Client: The target is a type II toxin-antitoxin system HicB family antitoxin from Enterobacterales.

Target sequence: MRIKMKVQNIMVVAGLPAVISYEPEIGMFRGKFLGLSGYCDFISDSIQGLQDEGEISLHEYLEDCSASGIEPYAGQEKLLQIT

Starting antibody Fv: VH: EVQLQQPGPVLVKPGASVRMSCKASGYTFTKYSLNWVKQSHGKSLEWIGIIIPRYGITKYNQKFKGKATLTVDTSSSTAYMELNSLTSEDSAVYYCTRLPIPLEEDPEVSYWGQGTSVTVSS VL: DVVLTQTPLSLPVNIGDQASISCKSTKSLLYENGVAILDWYLQKPGQSPQLLIYLGSNRASGVPDRFSGSGSGTDFTLKISRVEAEDLGVYYCFQGFFPNTFGSGTKLEIK

Co-folded model of the target and the binder:
Amino acid sequence: MRIKMKVQNIMVVAGLPAVISYEPEIGMFRGKFLGLSGYCDFISDSIQGLQDEGEISLHEYLEDCSASGIEPYAGQEKLLQIT
Amino acid sequence: EVQLQQPGPVLVKPGASVRMSCKASGYTFTKYSLNWVKQSHGKSLEWIGIIIPRYGITKYNQKFKGKATLTVDTSSSTAYMELNSLTSEDSAVYYCTRLPIPLEEDPEVSYWGQGTSVTVSS
Amino acid sequence: DVVLTQTPLSLPVNIGDQASISCKSTKSLLYENGVAILDWYLQKPGQSPQLLIYLGSNRASGVPDRFSGSGSGTDFTLKISRVEAEDLGVYYCFQGFFPNTFGSGTKLEIK
């Protein structure tokens, strides 16, 4: 019996986990942060460049959330709902 | 309704530059990439490049590097392509288009401008 | 760069005939999830291209079911089960790996 599992490339960027994928249409790598209430992604030609771009993108995301009074993280609320 | 509006035909002299617009409406401009495509008279389609407003990046077919420059103005939902140092070989119809991308939403549709005909003559 | 070679270059048919168009790629077009990044377009006379088939075999919105796409990683086929007069035009395959490329085109002509 074959179990369908989705194996994801996870990288830690700016202290947070991100799913890494390759974008064939532009030949670049994309990272998307996990556990955020909103959408935060970043793109680079290289894996090292993803570290730099992810740090910048997360910083901007957190600033936007702060300015708008929005909770940036989804995991806290979801953990409370599970428990 | 999604629309990509392009200007009508232009006549330009050799050696000049031309900048053409692609005004997008009916969708969130920064959510989708835009591509540019060349069609010379009676010939196949050539992909020029893609601009991705969300990431602020542009990628080009090597053939068009140095010839074409893609930009966007997100405040007006308008994409631009500039062609420099025009020759008769640049005479063609140029399309802006939202092509389906496998990892984006709505892969089952594409949207094309009506094309801008560029004629280079002395 | 990936080269897409279409055959035939011209395809004269009668109304009601079946038509078949081949697109061959110099490299595999399979993405890591097994999906072929290969589309088909129709350009009717005087019009912009329109999407017919995306990702190898999926019909685009509003495309009649007489159009079907099939293929492997390098060999792809577009079929029209019963050609209508409105199917006249040039058919292009297109591959979505950077740098993107179009096929040479196949002109469908009604006899």
């Amino acid at each position: 019996m074959r179990i369908k599992m989705k194996v994801q490339n996870i990288m830690v960027v700016a202290g947070l986990p991100a799913v890494i994928s390759y974008e064939p249409e532009i030949g670049m790598f994309r990272g998307k942060f996990l556990g955020l209430s909103g959408y935060c992604d970043f793109i680079s030609d290289s894996i090292q460049g993803l570290q730099d771009e992810g740090e910048i993108s997360l910083h901007e995301y957190l600033e936007d959330c702060s300015a708008s009074g929005i909770e940036p993280y989804a995991g806290q609320e979801k953990l409370l709902q599970i428990t | 309704e999604v629309q990509l509006q392009q200007p009508g035909p232009v006549l330009v002299k050799p050696g000049a530059s031309v900048r053409m617009s692609c005004k997008a409406s009916g969708y969130t401009f920064t959510k989708y990439s835009l591509n540019w495509v060349k069609q010379s008279h009676g010939k196949s389609l050539e992909w020029i490049g893609i601009i991705i407003p969300r990431y602020g990046i542009t990628k080009y077919n090597q053939k068009f590097k140095g010839k074409a420059t893609l930009t966007v103005d997100t405040s007006s939902s308008t994409a631009y392509m500039e062609l420099n140092s025009l020759t008769s070989e640049d005479s063609a119809v140029y399309y802006c288009t939202r092509l389906p991308i496998p990892l984006e939403e709505d892969p089952e549709v594409s949207y094309w401008g009506q094309g801008t005909s560029v004629t280079v003559s002395s | 760069d990936v080269v897409l070679t279409q055959t035939p270059l011209s395809l004269p048919v009668n109304i009601g005939d079946q038509a078949s168009i081949s697109c061959k790629s110099t490299k595999s077009l399979l993405y890591e999830n097994g999906v072929a990044i290969l589309d088909w377009y129709l350009q009717k006379p005087g019009q912009s291209p329109q999407l017919l088939i995306y990702l190898g075999s999926n019909r685009a919105s509003g495309v009649p079911d007489r159009f079907s796409g099939s293929g492997s990683g390098t060999d792809f086929t577009l079929k029209i089960s019963r050609v209508e007069a409105e199917d006249l035009g040039v058919y292009y395959c297109f591959q979505g790996f950077f740098p993107n490329t179009f096929g040479s085109g196949t002109k469908l002509e009604i006899k």

Consultant: The structures here are modelled, and every effect on binding is a prediction drawn from them, not a measurement.

Client: Numbering each chain sequentially, with H: for heavy, L: for light and no prefix for the target, what does L:Ile37 to Tyr do?

Consultant: It gives a poorer predicted binder, so the starting design remains the incumbent, our best so far. L:Ile37, in CDR-L1, rests against the target's Pro24. The tyrosine variant cannot be placed reliably on the target, leaving no contacts to explain the loss.

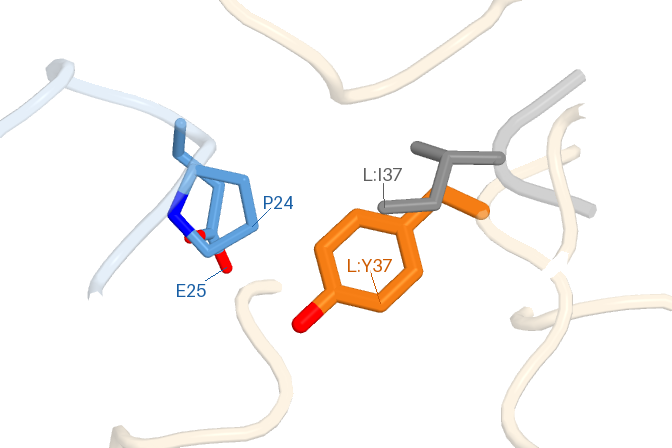
L:Ile37 to Tyr beside Pro24 and Glu25, with the old side chain gray, the new one orange and target residues blue. Dashes in these pictures mark polar contacts in a single prediction; a bond that most other predictions lack is treated as absent in the text.

Client: What about L:Ile37 to Tyr together with H:Ile101 to Ser?

Consultant: That pair is expected to help, and it becomes the incumbent. In CDR-H3, H:Ile101 only grazes Glu25, whereas serine hydrogen-bonds to it. L:Tyr37 lies against both Pro24 and Glu25, and the antibody shifts on the target. A small hydroxyl side chain probably suits the acidic neighbor better than a hydrocarbon does. Adding serine reverses the tyrosine's result, though its effect without the tyrosine is unknown.

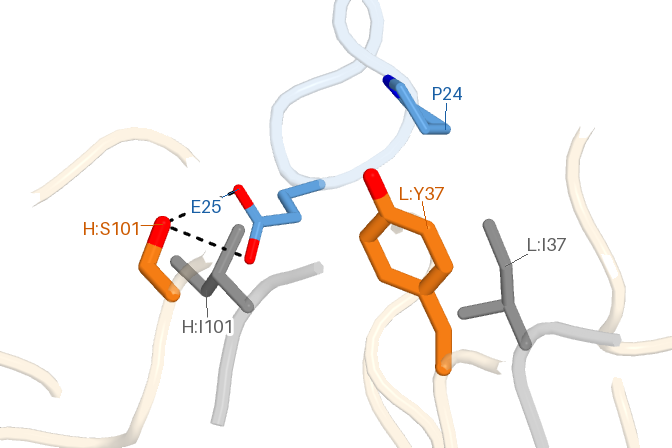
L:Ile37 to Tyr and H:Ile101 to Ser, with Pro24 and Glu25.

Client: And H:Arg54 to Lys?

Consultant: Predicted binding is about the same, so the incumbent keeps arginine. Either residue at this CDR-H2 position forms a salt bridge with Asp41. Lysine gives up arginine's contact with Tyr39, suggesting that the positive charge matters more than the extra packing.

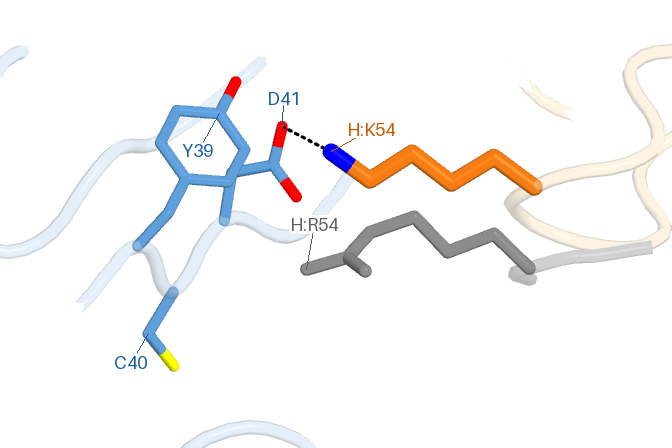
H:Arg54 to Lys, with Tyr39, Cys40 and Asp41.

Client: How do H:Tyr55 to Ser and L:Phe97 to Tyr fare?

Consultant: They are expected to hurt badly, and neither is kept. In the incumbent, H:Tyr55 of CDR-H2 hydrogen-bonds to Asp41 and lies against Asp41 and Ile43, while L:Phe97 of CDR-L3 meets Pro24. The variant has no dependable modelled arrangement. Losing one ring's packing or adding a hydroxyl to the other could be responsible.

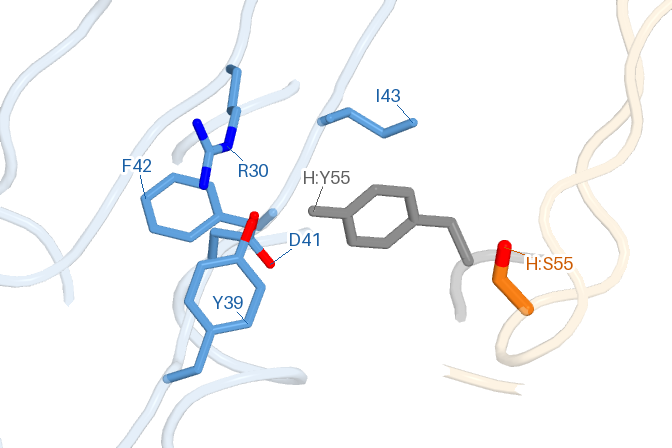
H:Tyr55 to Ser, overlaid on the earlier design's pose, with target residues including Asp41, Phe42 and Ile43.

Client: Suppose the step is H:Ile57 to Glu, H:Ser101 to Ile and L:Tyr37 to Ile.

Consultant: The result is a far poorer predicted binder, and the incumbent stands. This undoes both replacements that engage Glu25. It also puts a negative charge in CDR-H2 where isoleucine touches Met28 and Ile43, plausibly a bad match for a hydrophobic patch on an acidic surface. Its placement is uncertain, and the three effects cannot be separated.

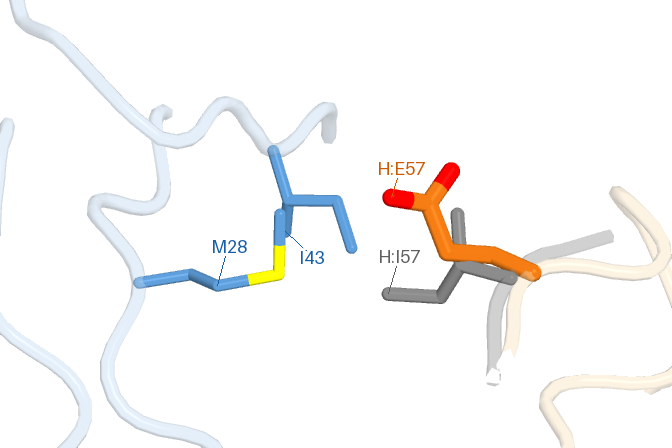
H:Ile57 to Glu, overlaid on the earlier design's pose, with Met28 and Ile43.

Client: What comes of H:Ile50 to Lys, L:Tyr37 to His and L:Phe98 to Glu?

Consultant: Together they are expected to hurt greatly, so they are dropped. H:Ile50 in CDR-H2 and L:Phe98 in CDR-L3 both press against Ile26, and L:Phe98 shares a backbone hydrogen bond with Pro24. No convincing complex emerges for the variant. Two charges beside the nonpolar Ile26 are a likely problem, although histidine may also cover Pro24 and Glu25 less well than tyrosine.

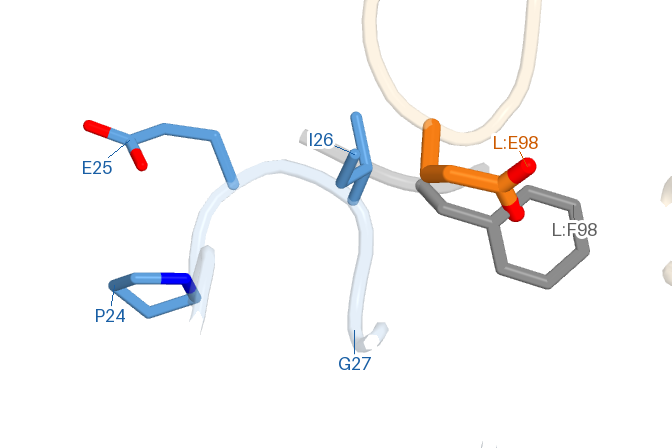
L:Phe98 to Glu, with Pro24, Glu25, Ile26 and Gly27.

Client: And L:Tyr31 to Lys with L:Phe97 to Trp?

Consultant: That variant is a much poorer predicted binder and is set aside. Both original rings contact Pro24, and L:Tyr31, in CDR-L1, also hydrogen-bonds to the backbone of Tyr22. Proline generally sits well against aromatic faces. Lysine removes one such face and tryptophan may be too bulky, but without a trustworthy pose these are inferences.

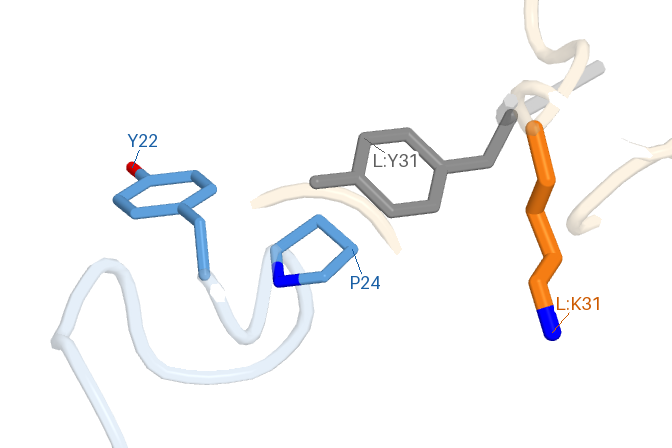
L:Tyr31 to Lys, overlaid on the earlier design's pose, with Tyr22 and Pro24.

Client: What about L:Tyr31 to His and L:Tyr37 to Pro?

Consultant: These are expected to hurt severely, and the incumbent keeps both tyrosines. Between them, those residues reach Tyr22, Pro24 and Glu25, while the variant's contacts are unresolved. Histidine has a shorter reach, and proline lacks an aromatic ring and constrains the backbone, so either might disturb the fit of CDR-L1.

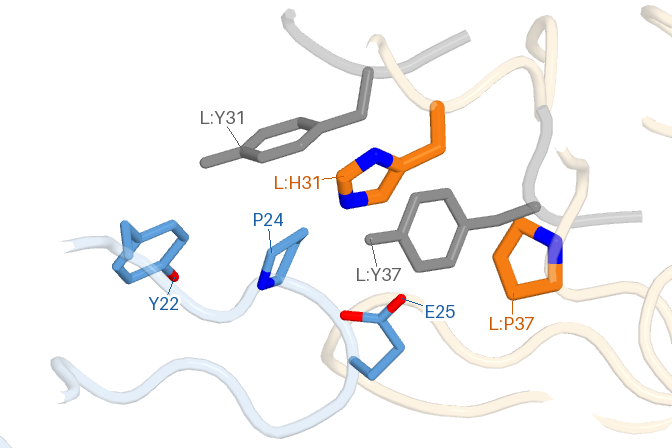
L:Tyr31 to His and L:Tyr37 to Pro, with Tyr22, Pro24 and Glu25.

Client: How about H:Ile57 to Lys and L:Asn100 to Lys?

Consultant: This makes a better predicted binder, and both replacements carry forward. H:Lys57 preserves isoleucine's packing against Met28 and Ile43 and adds a salt bridge to Glu53, as befits a hydrocarbon stem with a charged tip. In CDR-L3, L:Asn100 hardly reaches Glu25, but the longer lysine hydrogen-bonds to its backbone. Either new interaction, or both, could account for the gain.

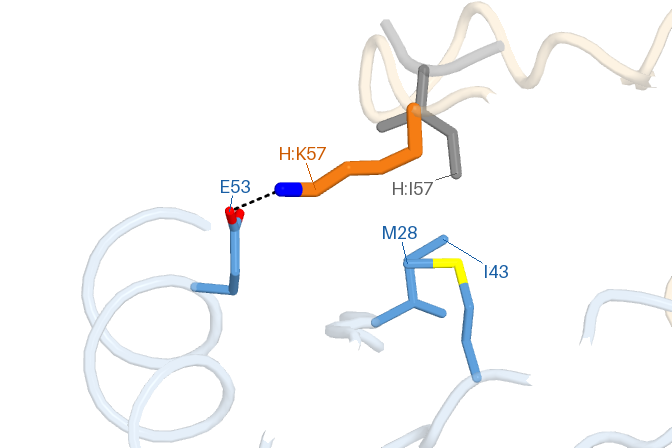
H:Ile57 to Lys, with Met28, Ile43 and Glu53.

Client: What happens with H:Ile50 to Ser and L:Phe98 to Leu?

Consultant: A far poorer predicted binder results, leaving the incumbent in place. H:Ile50 now only brushes Ile26, while L:Phe98 still lies against it and bonds to the Pro24 backbone. The variant's position on the target is unclear. Shrinking both residues may leave Ile26 poorly enclosed, but neither can be blamed individually.

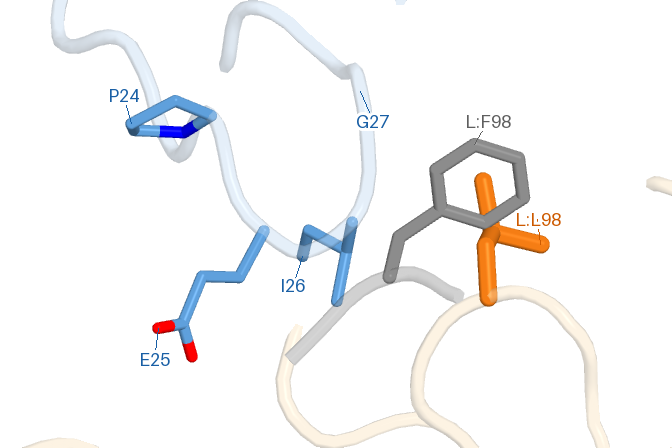
L:Phe98 to Leu, with Pro24, Glu25, Ile26 and Gly27.

Client: And H:Ile52 to Lys with L:Gly96 to Glu?

Consultant: They are expected to hurt a great deal and are not retained. H:Ile52, in CDR-H2, is another hydrophobic partner of Ile26, and L:Gly96, in CDR-L3, just skims Pro24 and Glu25. There is no reliable complex to inspect. Lysine may bury a charge beside Ile26, and glutamate may crowd the loop or repel Glu25.

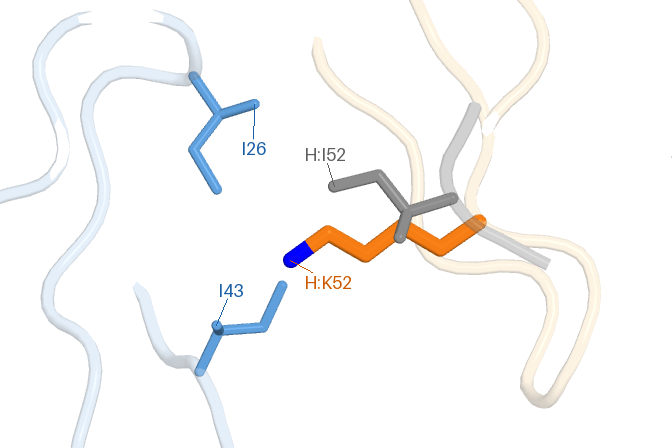
H:Ile52 to Lys, overlaid on the earlier design's pose, with Ile26 and Ile43.

Client: What do H:Ile52 to Thr and H:Leu103 to Ala do?

Consultant: They yield a much poorer predicted binder, so the incumbent holds. H:Thr52 touches Ile43 instead of Ile26. In CDR-H3, alanine scarcely reaches Glu23 and Glu25, which leucine covers. Elsewhere, the salt bridge from H:Lys59 to Asp45 disappears, as does the packing of L:Tyr37 with Pro24 and H:Arg54 with Tyr39. New contacts, including a hydrogen bond from L:Tyr31 to Glu25, apparently fail to compensate.

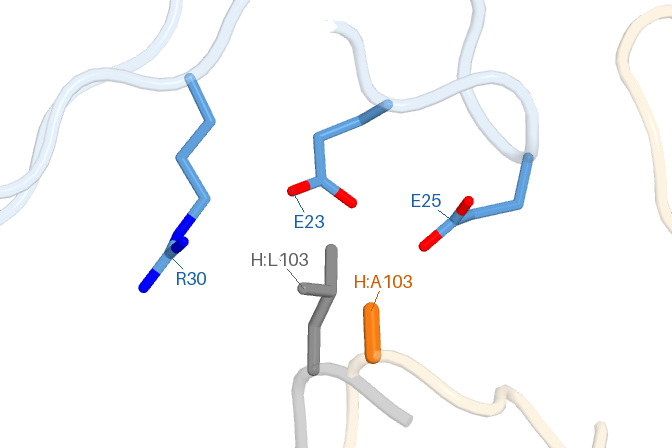
H:Leu103 to Ala, with Glu23, Glu25 and Arg30.

Client: Suppose the step is L:Tyr37 to Leu and L:Phe97 to Tyr.

Consultant: It is expected to hurt badly, and both are discarded. The incumbent's rings meet Pro24, with L:Tyr37 also touching Glu25, but the variant settles into no clear arrangement. L:Phe97 to Tyr now appears in two large losses, suggesting that a hydroxyl is unwelcome there, though each time another replacement could be the cause.

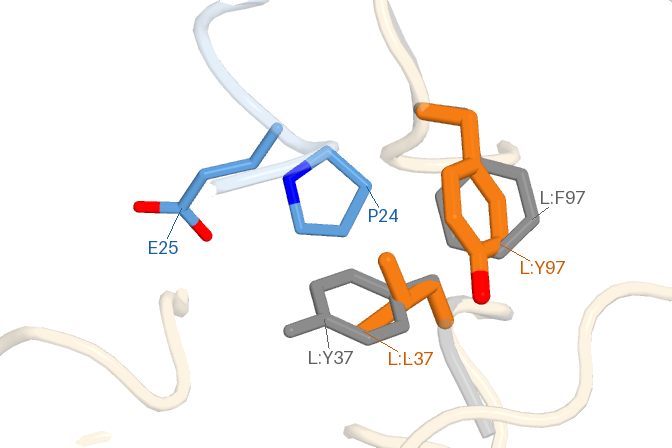
L:Tyr37 to Leu and L:Phe97 to Tyr, overlaid on the earlier design's pose, with Pro24 and Glu25.

Client: What about L:Phe98 to Val?

Consultant: Valine is expected to help, and it joins the incumbent. It keeps the backbone hydrogen bond to Pro24 and the contact with Ile26, and also meets Gly27. Meanwhile, H:Ile52 gains packing with Met28 and Ile43, and H:Lys57 with Glu53, while H:Arg54 leaves Tyr39. A compact, branched side chain may let the target nestle closer. The earlier loss involving leucine therefore does not show that this position needs a ring.

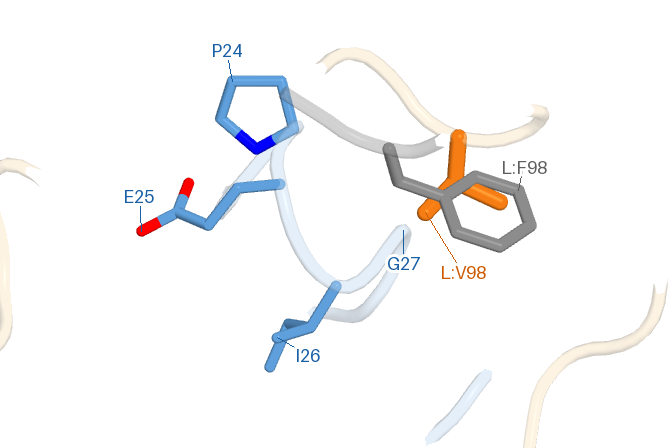
L:Phe98 to Val, with Pro24, Glu25, Ile26 and Gly27.

Client: And H:Arg54 to Lys, H:Tyr55 to Phe and L:Ala36 to Ile?

Consultant: The combination is a better predicted binder and becomes the incumbent. H:Lys54 maintains the salt bridge with Asp41. H:Phe55 loses tyrosine's hydrogen bond to Asp41 but rests against that residue, while still contacting Phe42 and Ile43. Neither alanine nor isoleucine at L:36 in CDR-L1 consistently touches the target, yet the neighboring L:Tyr37 gains a hydrogen bond to Glu25, possibly an indirect effect. The lysine is neutral on its own in an earlier step, and this one cannot assign credit among the three.

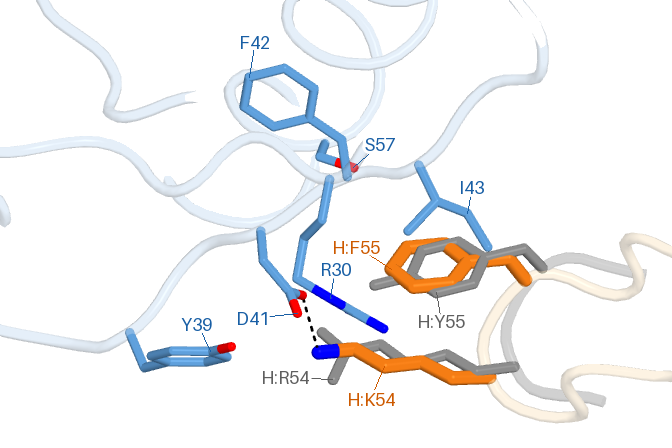
H:Tyr55 to Phe and H:Arg54 to Lys, with target residues including Asp41, Phe42 and Ile43.

Client: Which design is best overall?

Consultant: This incumbent is a far better predicted binder than the start, with a confidently modelled interface. It carries H:Lys54, H:Phe55, H:Lys57, H:Ser101, L:Ile36, L:Tyr37, L:Val98 and L:Lys100.

Its sequence: VH: EVQLQQPGPVLVKPGASVRMSCKASGYTFTKYSLNWVKQSHGKSLEWIGIIIPKFGKTKYNQKFKGKATLTVDTSSSTAYMELNSLTSEDSAVYYCTRLPSPLEEDPEVSYWGQGTSVTVSS VL: DVVLTQTPLSLPVNIGDQASISCKSTKSLLYENGVIYLDWYLQKPGQSPQLLIYLGSNRASGVPDRFSGSGSGTDFTLKISRVEAEDLGVYYCFQGFVPKTFGSGTKLEIK

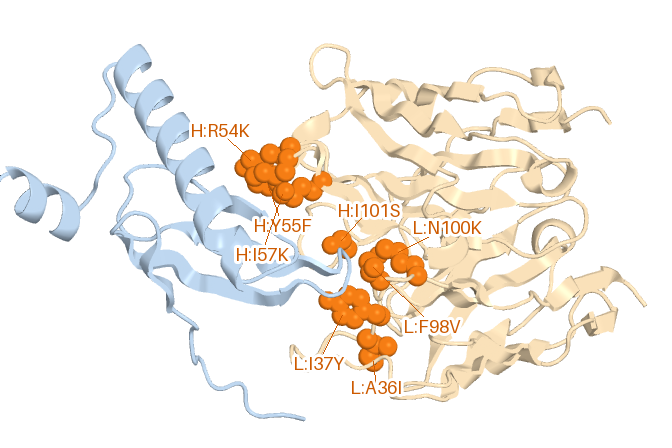
The whole final complex, with the target pale blue, the binder pale orange and side chains that differ from the start as orange spheres.

Client: What does this target want from a binder?

Consultant: The predictions favor a close fit around the loop from Pro24 to Ile26. Pro24 takes aromatic rings from L:Tyr31, L:Tyr37 and L:Phe97, plus a backbone hydrogen bond from L:Val98. Ile26 takes the branched hydrophobic side chains of H:Ile50, H:Ile52 and L:Val98. Glu25 takes hydrogen bonds from H:Ser101, L:Tyr37 and L:Lys100, with H:Leu103 packed alongside.

Beyond that loop, they favor a ring at H:55 against Phe42 and Ile43, and positive charges at H:54, H:57 and H:59 facing Asp41, Glu53 and Asp45, respectively.

They disfavor charges around Ile26, added acidic residues, shrinking H:50, H:52, H:55 or H:103 to small side chains, and replacing the rings around Pro24. Those cautions come from combined replacements, so each is less certain on its own.